Substitutions in an antibody Fv directed at small nuclear ribonucleoprotein G

The target was probable small nuclear ribonucleoprotein G, a member of the RNA-associated Sm family. Its site combined an N-terminal segment, a hydrophobic loop with flanking strands, and a stretch near the C-terminus.

Target sequence: MSKAHPPEVKKYMDKRMMLKLNGGRAVTGILRGFDPFMNVVLDDTVEECKDNTKNNIGMVVIRGNSIVMVEALDRV

Starting Fv: VH: EVQLVQSGAEVKKPGASVKVSCKASGYTFIKYVIHWVRQAPGQGLEWIGGIGPAEGLAIYRRKFQGRVTMTADTSTSTVYMELSSLRSEDTAVYYCARGYGSYLDYWGQGTLVTVSS VL: DVQVTQSPSSLSASVGDRVTITCRSSQSVKTLLFKNPLSWYLHKPGKAPQLLIYEASNRASGVPDRFSGSGSGTDFTLTISSLQPEDFATYYCMQVSGDSVTFGQGTKVEIK

Backbone model:
């Protein structure tokens, strides 16, 4: 967050990320792929439901236009 | 209606930098990647890169890595493209365009950047 | 590494002619979500490019029925069934491949 420029997507390959999605849903997973339209492939993905239930959903594709926010979790 | 309005034409010397703005309106800004595409005189369209405001992340064509920086300001719904170490070959019209799915559906009016000594 | 080649580079045609432009990718590519991530654009001097066809065959809103797209894998075609005077322009295909976007070199259509 102290960077003057947004980091490049490719630097987060194989890092754990949290994505907030439409409708107040969130997922966390390991970034395995992306395209220029921010469609991404996550692996070892956990969905965090509104009721605090966590579901393991494996490998998933997230459409870029469904993403509201992204946070890298493996930056340490 | 979706609109992308770009800043005005620029004249720069070799070695300088240029920063072009693209103000979006008429849609939910953070849901779409903004791409930058240029056309040098007598040449075709060339993709430079894109920035996802929601992701806070950018993707650059390898040819431009190290010279290009894209940023987004969600409070003003504006993206910026900065190109440094300008050369005469960077003379072009620069377009911003909204990405949806796998295509560019709305385009800005273009910004002429002229690099001359 | 994906190369996108348009054919022809230019052509001259009369109003009413059927015009076919092809776009060939050096390898079959898909995005994470899209089978045929290829789109077609029209570009006139002094104007912004305009989307004509997305995902190989879908006509964008407001685009006349004379424009159609087809193809899959590595070979794609834009067809103008009956060329009109306003169709004088340069046409570009655009392909999404991996982490990059590539335009064809363009096809200039001249009306005679």
């Amino acid at each position: 967050m102290s960077k003057a420029h947004p980091p490049e997507v490719k630097k987060y390959m194989d890092k754990r990320m949290m994505l907030k999605l439409n409708g107040g849903r969130a997922v966390t997973g390991i970034l395995r792929g992306f395209d220029p339209f921010m469609n991404v492939v996550l692996d070892d993905t956990v969905e965090e439901c509104k009721d605090n239930t966590k579901n393991n959903i494996g490998m998933v594709v997230i459409r870029g236009n469904s993403i509201v926010m992204v946070e890298a979790l493996d930056r340490v | 209606e979706v609109q992308l309005v770009q800043s005005g034409a620029e004249v720069k010397k070799p070695g300088a930098s240029v920063k072009v703005s693209c103000k979006a309106s008429g849609y939910t800004f953070i849901k779409y990647v903004i791409h930058w595409v240029r056309q040098a005189p007598g040449q075709g369209l060339e993709w430079i890169g894109g920035i996802g405001p929601a992701e806070g992340l950018a993707i650059y064509r390898r040819k431009f890595q190290g010279r290009v920086t894209m940023t987004a300001d969600t409070s003003t719904s504006t993206v910026y493209m900065e190109l440094s170490s300008l050369r005469s070959e960077d003379t072009a019209v620069y377009y911003c365009a909204r990405g949806y799915g796998s295509y560019l559906d709305y385009w800005g009016q273009g910004t002429l950047v002229t690099v001359s000594s | 590494d994906v190369q996108v080649t348009q054919s022809p580079s230019s052509l001259s045609a009369s109003v009413g002619d059927r015009v076919t432009i092809t776009c060939r990718s050096s390898q079959s590519v898909k995005t994470l979500l899209f089978k045929n991530p290829l789109s077609w654009y029209l570009h006139k001097p002094g104007k912004a490019p305009q989307l004509l066809i997305y995902e190989a065959s879908n006509r964008a809103s407001g685009v006349p029925d004379r424009f159609s797209g087809s193809g899959s894998g590595t070979d794609f075609t834009l067809t103008i069934s009956s060329l009109q005077p306003e169709d004088f322009a340069t046409y570009y295909c655009m392909q999404v491949s991996g982490d990059s976007v590539t335009f064809g070199q363009g096809t200039k259509v001249e009306i005679k």

Binder residues are marked HC (heavy chain) or LC (light chain) and numbered sequentially along each chain; unmarked residues belong to the target. All structures and outcomes were computed, and none was measured.

1. HC Tyr100Gly removed a CDR-H3 ring that rested against Asn65. The design scored above the starting Fv and became the reference, the best design so far and the basis for further substitutions. The glycine only grazed Phe37, so the contacts did not explain the gain.

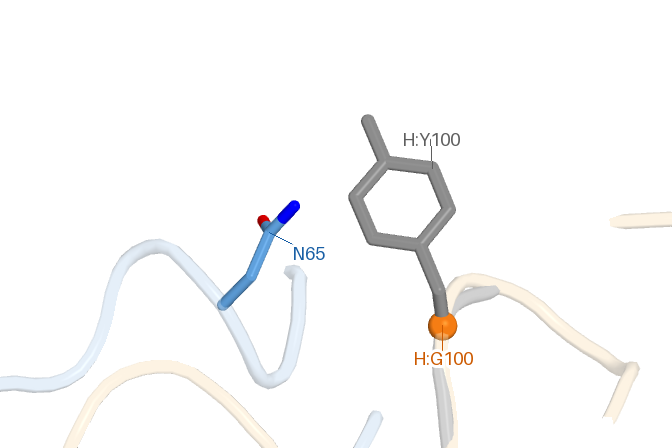
HC Tyr100Gly near Asn65, with the old side chain gray, the new one orange and the target blue. Dashes in these pictures mark polar contacts in a single prediction; the discussion ignores those that don't recur across predictions.

2. LC Asp99Gly removed a CDR-L3 side chain that lay against Phe34. The calculation disfavored it, and the aspartate was retained. Glycine made only faint contact with Phe34 and Pro36, suggesting that the aspartate had supplied useful packing.

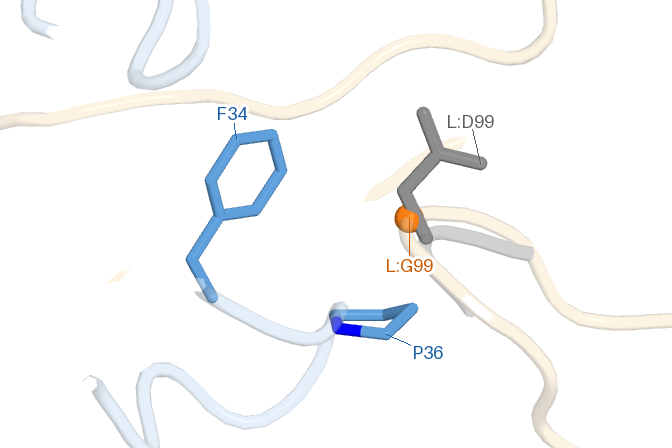
LC Asp99Gly beside Phe34 and Pro36.

3. HC Ser102Asp added a charge where serine had brushed Phe37. The score was essentially unchanged, and the reference stood. Aspartate was equally peripheral, which probably explained the tolerance, although LC Leu32 lost contact with Asn39.

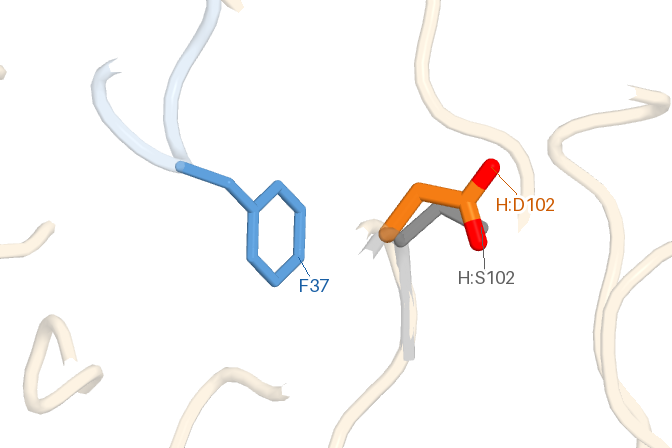
HC Ser102Asp beside Phe37.

4. HC Ile59Tyr enlarged a CDR-H2 residue nestled among Val9, Phe34, Pro36 and Met38. The modelled interface deteriorated, so isoleucine stayed. Tyrosine exchanged Met38 for Asp35, while LC Leu33, LC Val96 and LC Asp99 lost contact with Asn39, Pro36 and Phe34, respectively. The ring may have nudged the target away from the LC.

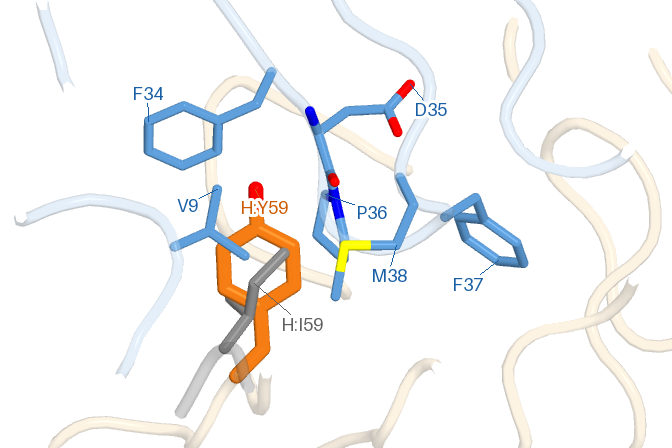
HC Ile59Tyr among Val9, Phe34, Asp35, Pro36 and Met38.

5. HC Glu55Leu replaced a CDR-H2 glutamate lying against Met38, Ile67 and Val70. This design was inferior by the score and was dropped. Leucine reached the same residues, so a polar tip was perhaps useful despite the hydrophobic neighbors.

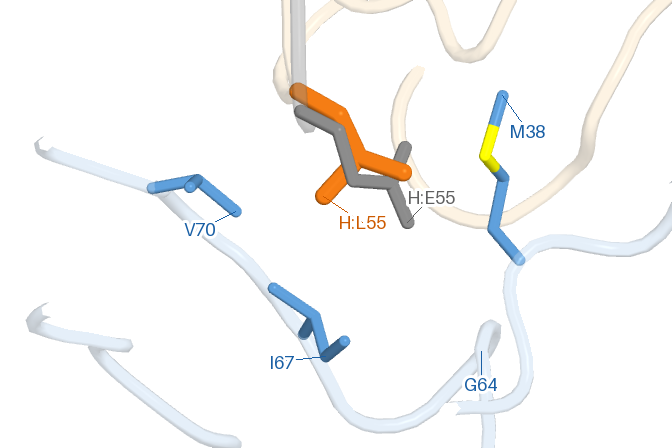
HC Glu55Leu with Met38, Gly64, Ile67 and Val70.

6. HC Gly101Asp added a side chain where CDR-H3 had scarcely reached Phe37 and Asn39. The substitution was expected to enhance affinity and entered the reference. The new residue formed a backbone hydrogen bond to Asn39 and a salt bridge with Arg63. Pairing opposite charges was the likely benefit.

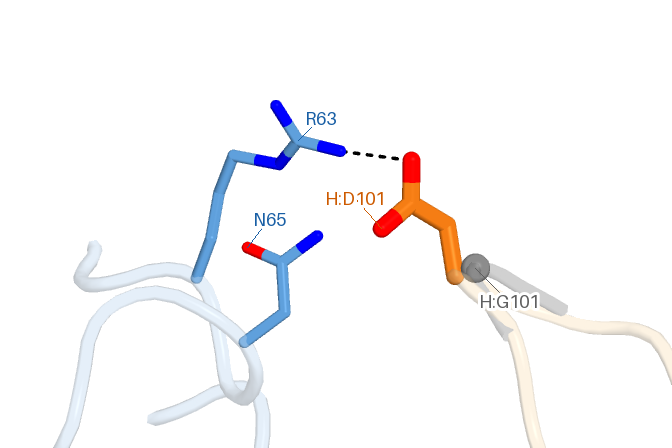
HC Gly101Asp near Arg63 and Asn65.

7. HC His35Glu was combined with LC Leu32Thr. The histidine had contacted Pro36 and Phe37, and the leucine Phe34, Asn39, Val40 and Val41. The pair scored far below the reference and was discarded. No reliable binding arrangement emerged. A charge beside the hydrophobic loop, a smaller CDR-L1 side chain, or both could have been responsible.

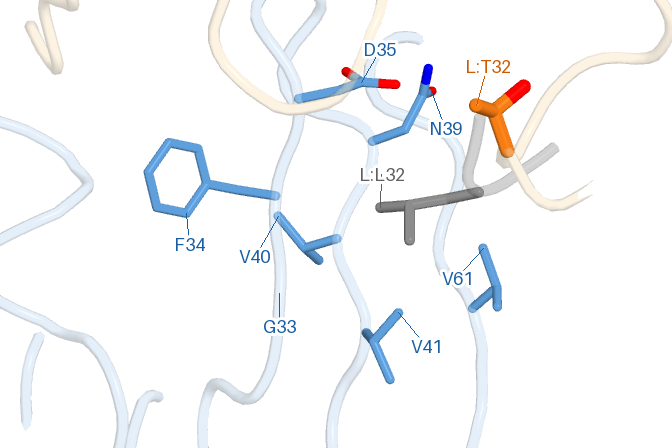
LC Leu32Thr, superimposed on the earlier design's pose, near Phe34, Asn39, Val40 and Val41.

8. HC Glu55Phe put an aromatic ring where glutamate met Met38, Ile67 and Val70. It was disfavored by the calculation, and glutamate remained. Phenylalanine kept those partners, but LC Leu32 lost Phe34 and Val40. As with leucine, a purely hydrophobic side chain seemed a poorer match.

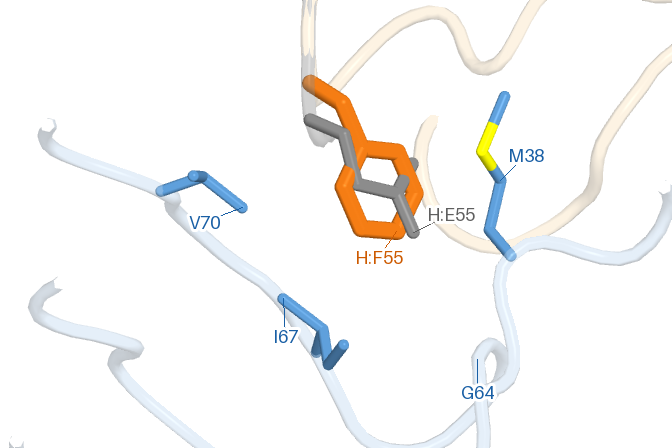
HC Glu55Phe with Met38, Gly64, Ile67 and Val70.

9. HC Leu57Val and HC Tyr103Val shortened a leucine touching Pro7, Val9 and Tyr12 and a tyrosine skimming Phe37. The pair was expected to reduce affinity and was not kept. Both valines preserved those contacts, HC Val57 added Met38, and HC Ser102 settled against Phe37. However, HC Asp101 lost its hydrogen bond to Asn39, possibly through a loop shift that could not be assigned to either substitution.

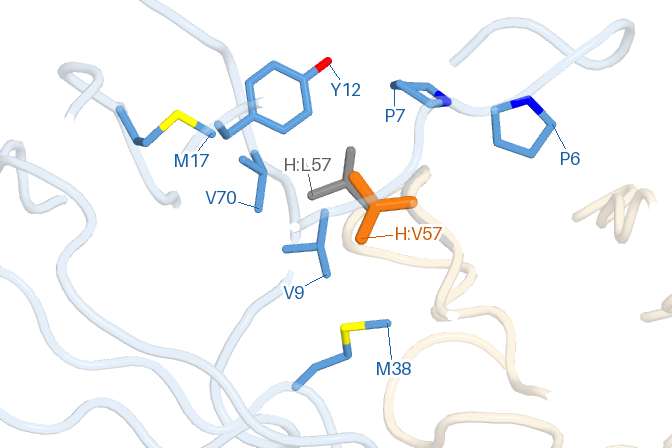
HC Leu57Val among Pro7, Val9, Tyr12 and Met38.

10. HC Ala54Gly deleted a methyl group resting on Val68. The design scored about level with the reference, which was retained. Glycine lightly touched Val68, Met69 and Val70, while HC Leu57 gained contact with Met38, perhaps offsetting the lost packing.

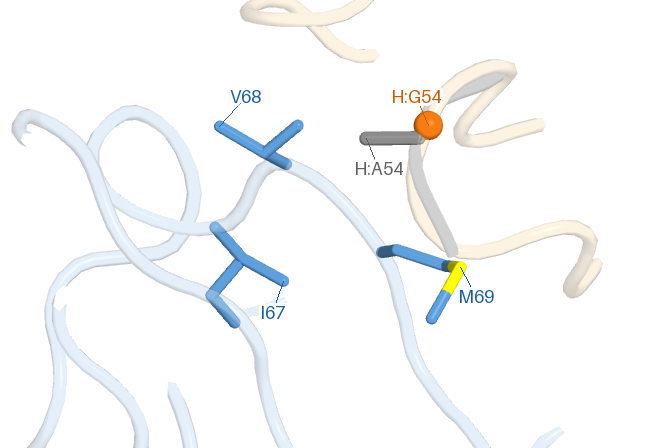
HC Ala54Gly beside Ile67, Val68 and Met69.

11. HC Gly52Ser and LC Ser100Arg enlarged residues in marginal contact with Met38 and Pro36, respectively. The calculation strongly disfavored the design, and neither substitution was kept. The Fv could not be placed on the target with confidence. Either position may have lacked room, but their effects were not separated.

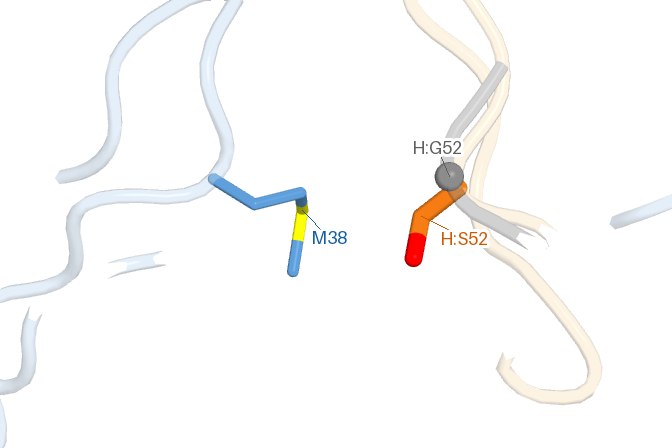
HC Gly52Ser beside Met38.

12. HC Ala54Leu and HC Asp101Phe replaced the alanine on Val68 and the aspartate bonded to Asn39 and Arg63. The modelled interface deteriorated sharply, and the reference stood. Leucine added Met69, while phenylalanine kept the backbone hydrogen bond and lay against Arg63 without a salt bridge. HC Glu55 lost Met38 and Ile67. Lost charge pairing and crowding in CDR-H2 were both plausible causes.

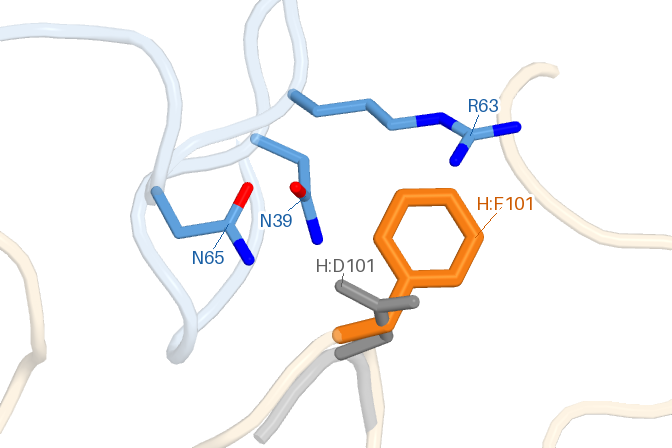
HC Asp101Phe with Asn39, Arg63 and Asn65.

13. HC His35Tyr and HC Ala54Ile added bulk where histidine met Pro36 and Phe37 and alanine met Val68. Far inferior by the score, the design was set aside. It yielded no trustworthy model of the complex, so crowding at either position remained a conjecture.

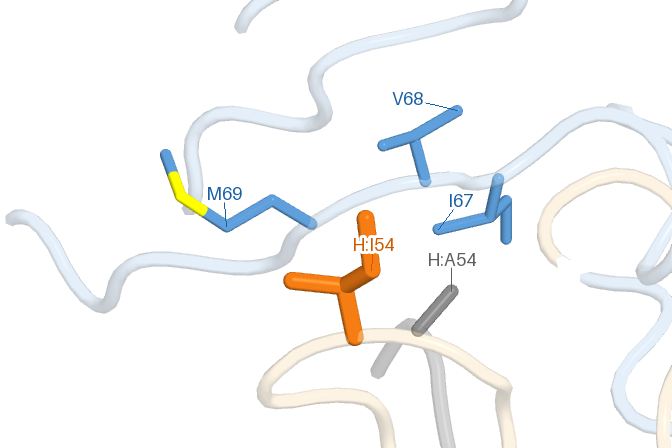
HC Ala54Ile beside Ile67, Val68 and Met69.

14. HC Asp101Ala removed the carboxylate from the residue linked to Asn39 and Arg63. This was expected to reduce affinity greatly, and aspartate stayed. Alanine preserved the backbone hydrogen bond but lost the salt bridge, which pointed to the charge pair as this position's main contribution.

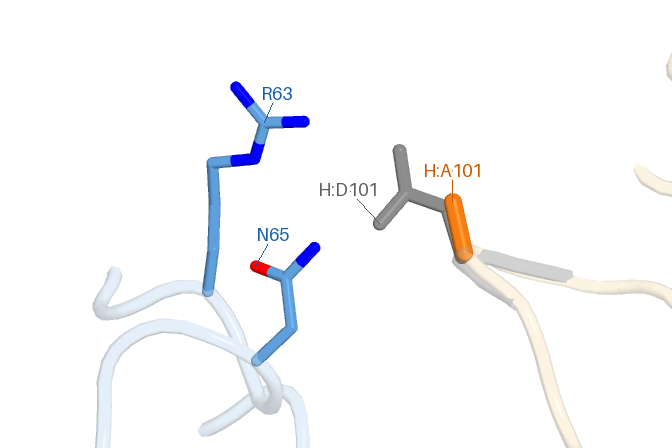
HC Asp101Ala near Arg63 and Asn65.

15. HC Glu55Gln was combined with LC Phe34Tyr. The glutamate had touched Met38, Ile67 and Val70, whereas the LC phenylalanine had no persistent target contact. The calculation favored the pair, which entered the reference. Glutamine kept the packing and added a hydrogen bond to the Gly64 backbone; the tyrosine found no lasting partner. An amide can donate a hydrogen bond where a carboxylate cannot, which offered a plausible reason, although neither substitution was tested alone.

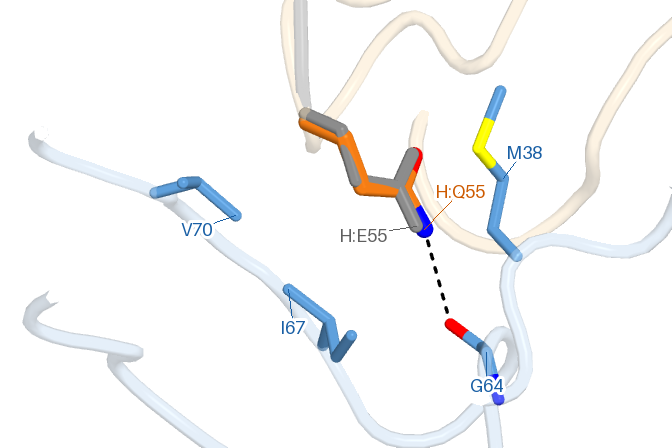
HC Glu55Gln with Met38, Gly64, Ile67 and Val70.

Design 15 was the best overall. It carried HC Glu55Gln, HC Tyr100Gly, HC Gly101Asp and LC Phe34Tyr, scored far above the starting Fv, and had a confidently predicted interface.

Final Fv: VH: EVQLVQSGAEVKKPGASVKVSCKASGYTFIKYVIHWVRQAPGQGLEWIGGIGPAQGLAIYRRKFQGRVTMTADTSTSTVYMELSSLRSEDTAVYYCARGGDSYLDYWGQGTLVTVSS VL: DVQVTQSPSSLSASVGDRVTITCRSSQSVKTLLYKNPLSWYLHKPGKAPQLLIYEASNRASGVPDRFSGSGSGTDFTLTISSLQPEDFATYYCMQVSGDSVTFGQGTKVEIK

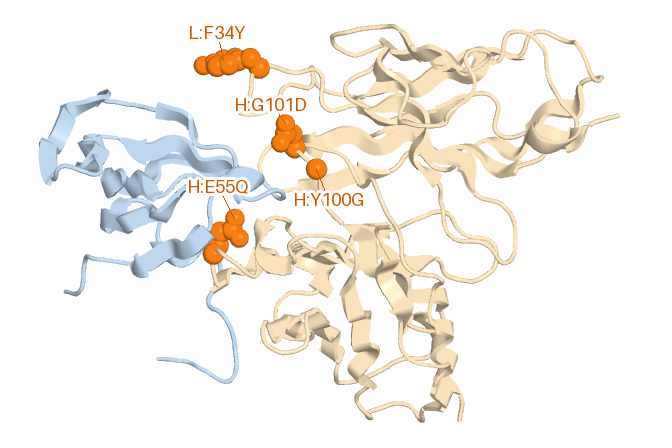
The final complex, with the target pale blue, the binder pale orange and side chains that differ from the start as orange spheres.

The predictions favored a binder that covered the target's hydrophobic patch from Phe34 to Met38 with HC Val33, HC His35, HC Ile59, LC Leu32, LC Val96 and LC Asp99. HC Leu57 and the backbone of HC Ala58 held the N-terminal segment. Around this core, they favored an acidic side chain at HC 101 facing Arg63, glycine over tyrosine at HC 100, and a long polar side chain at HC 55, with glutamine scoring best in the company of LC Tyr34.

They disfavored leucine or phenylalanine at HC 55, tyrosine at HC 59, glycine at LC 99 and, especially, loss of the charge at HC 101. Paired substitutions involving HC His35, HC Gly52 or HC Leu57 also scored worse, although the responsible member of each pair remained unknown.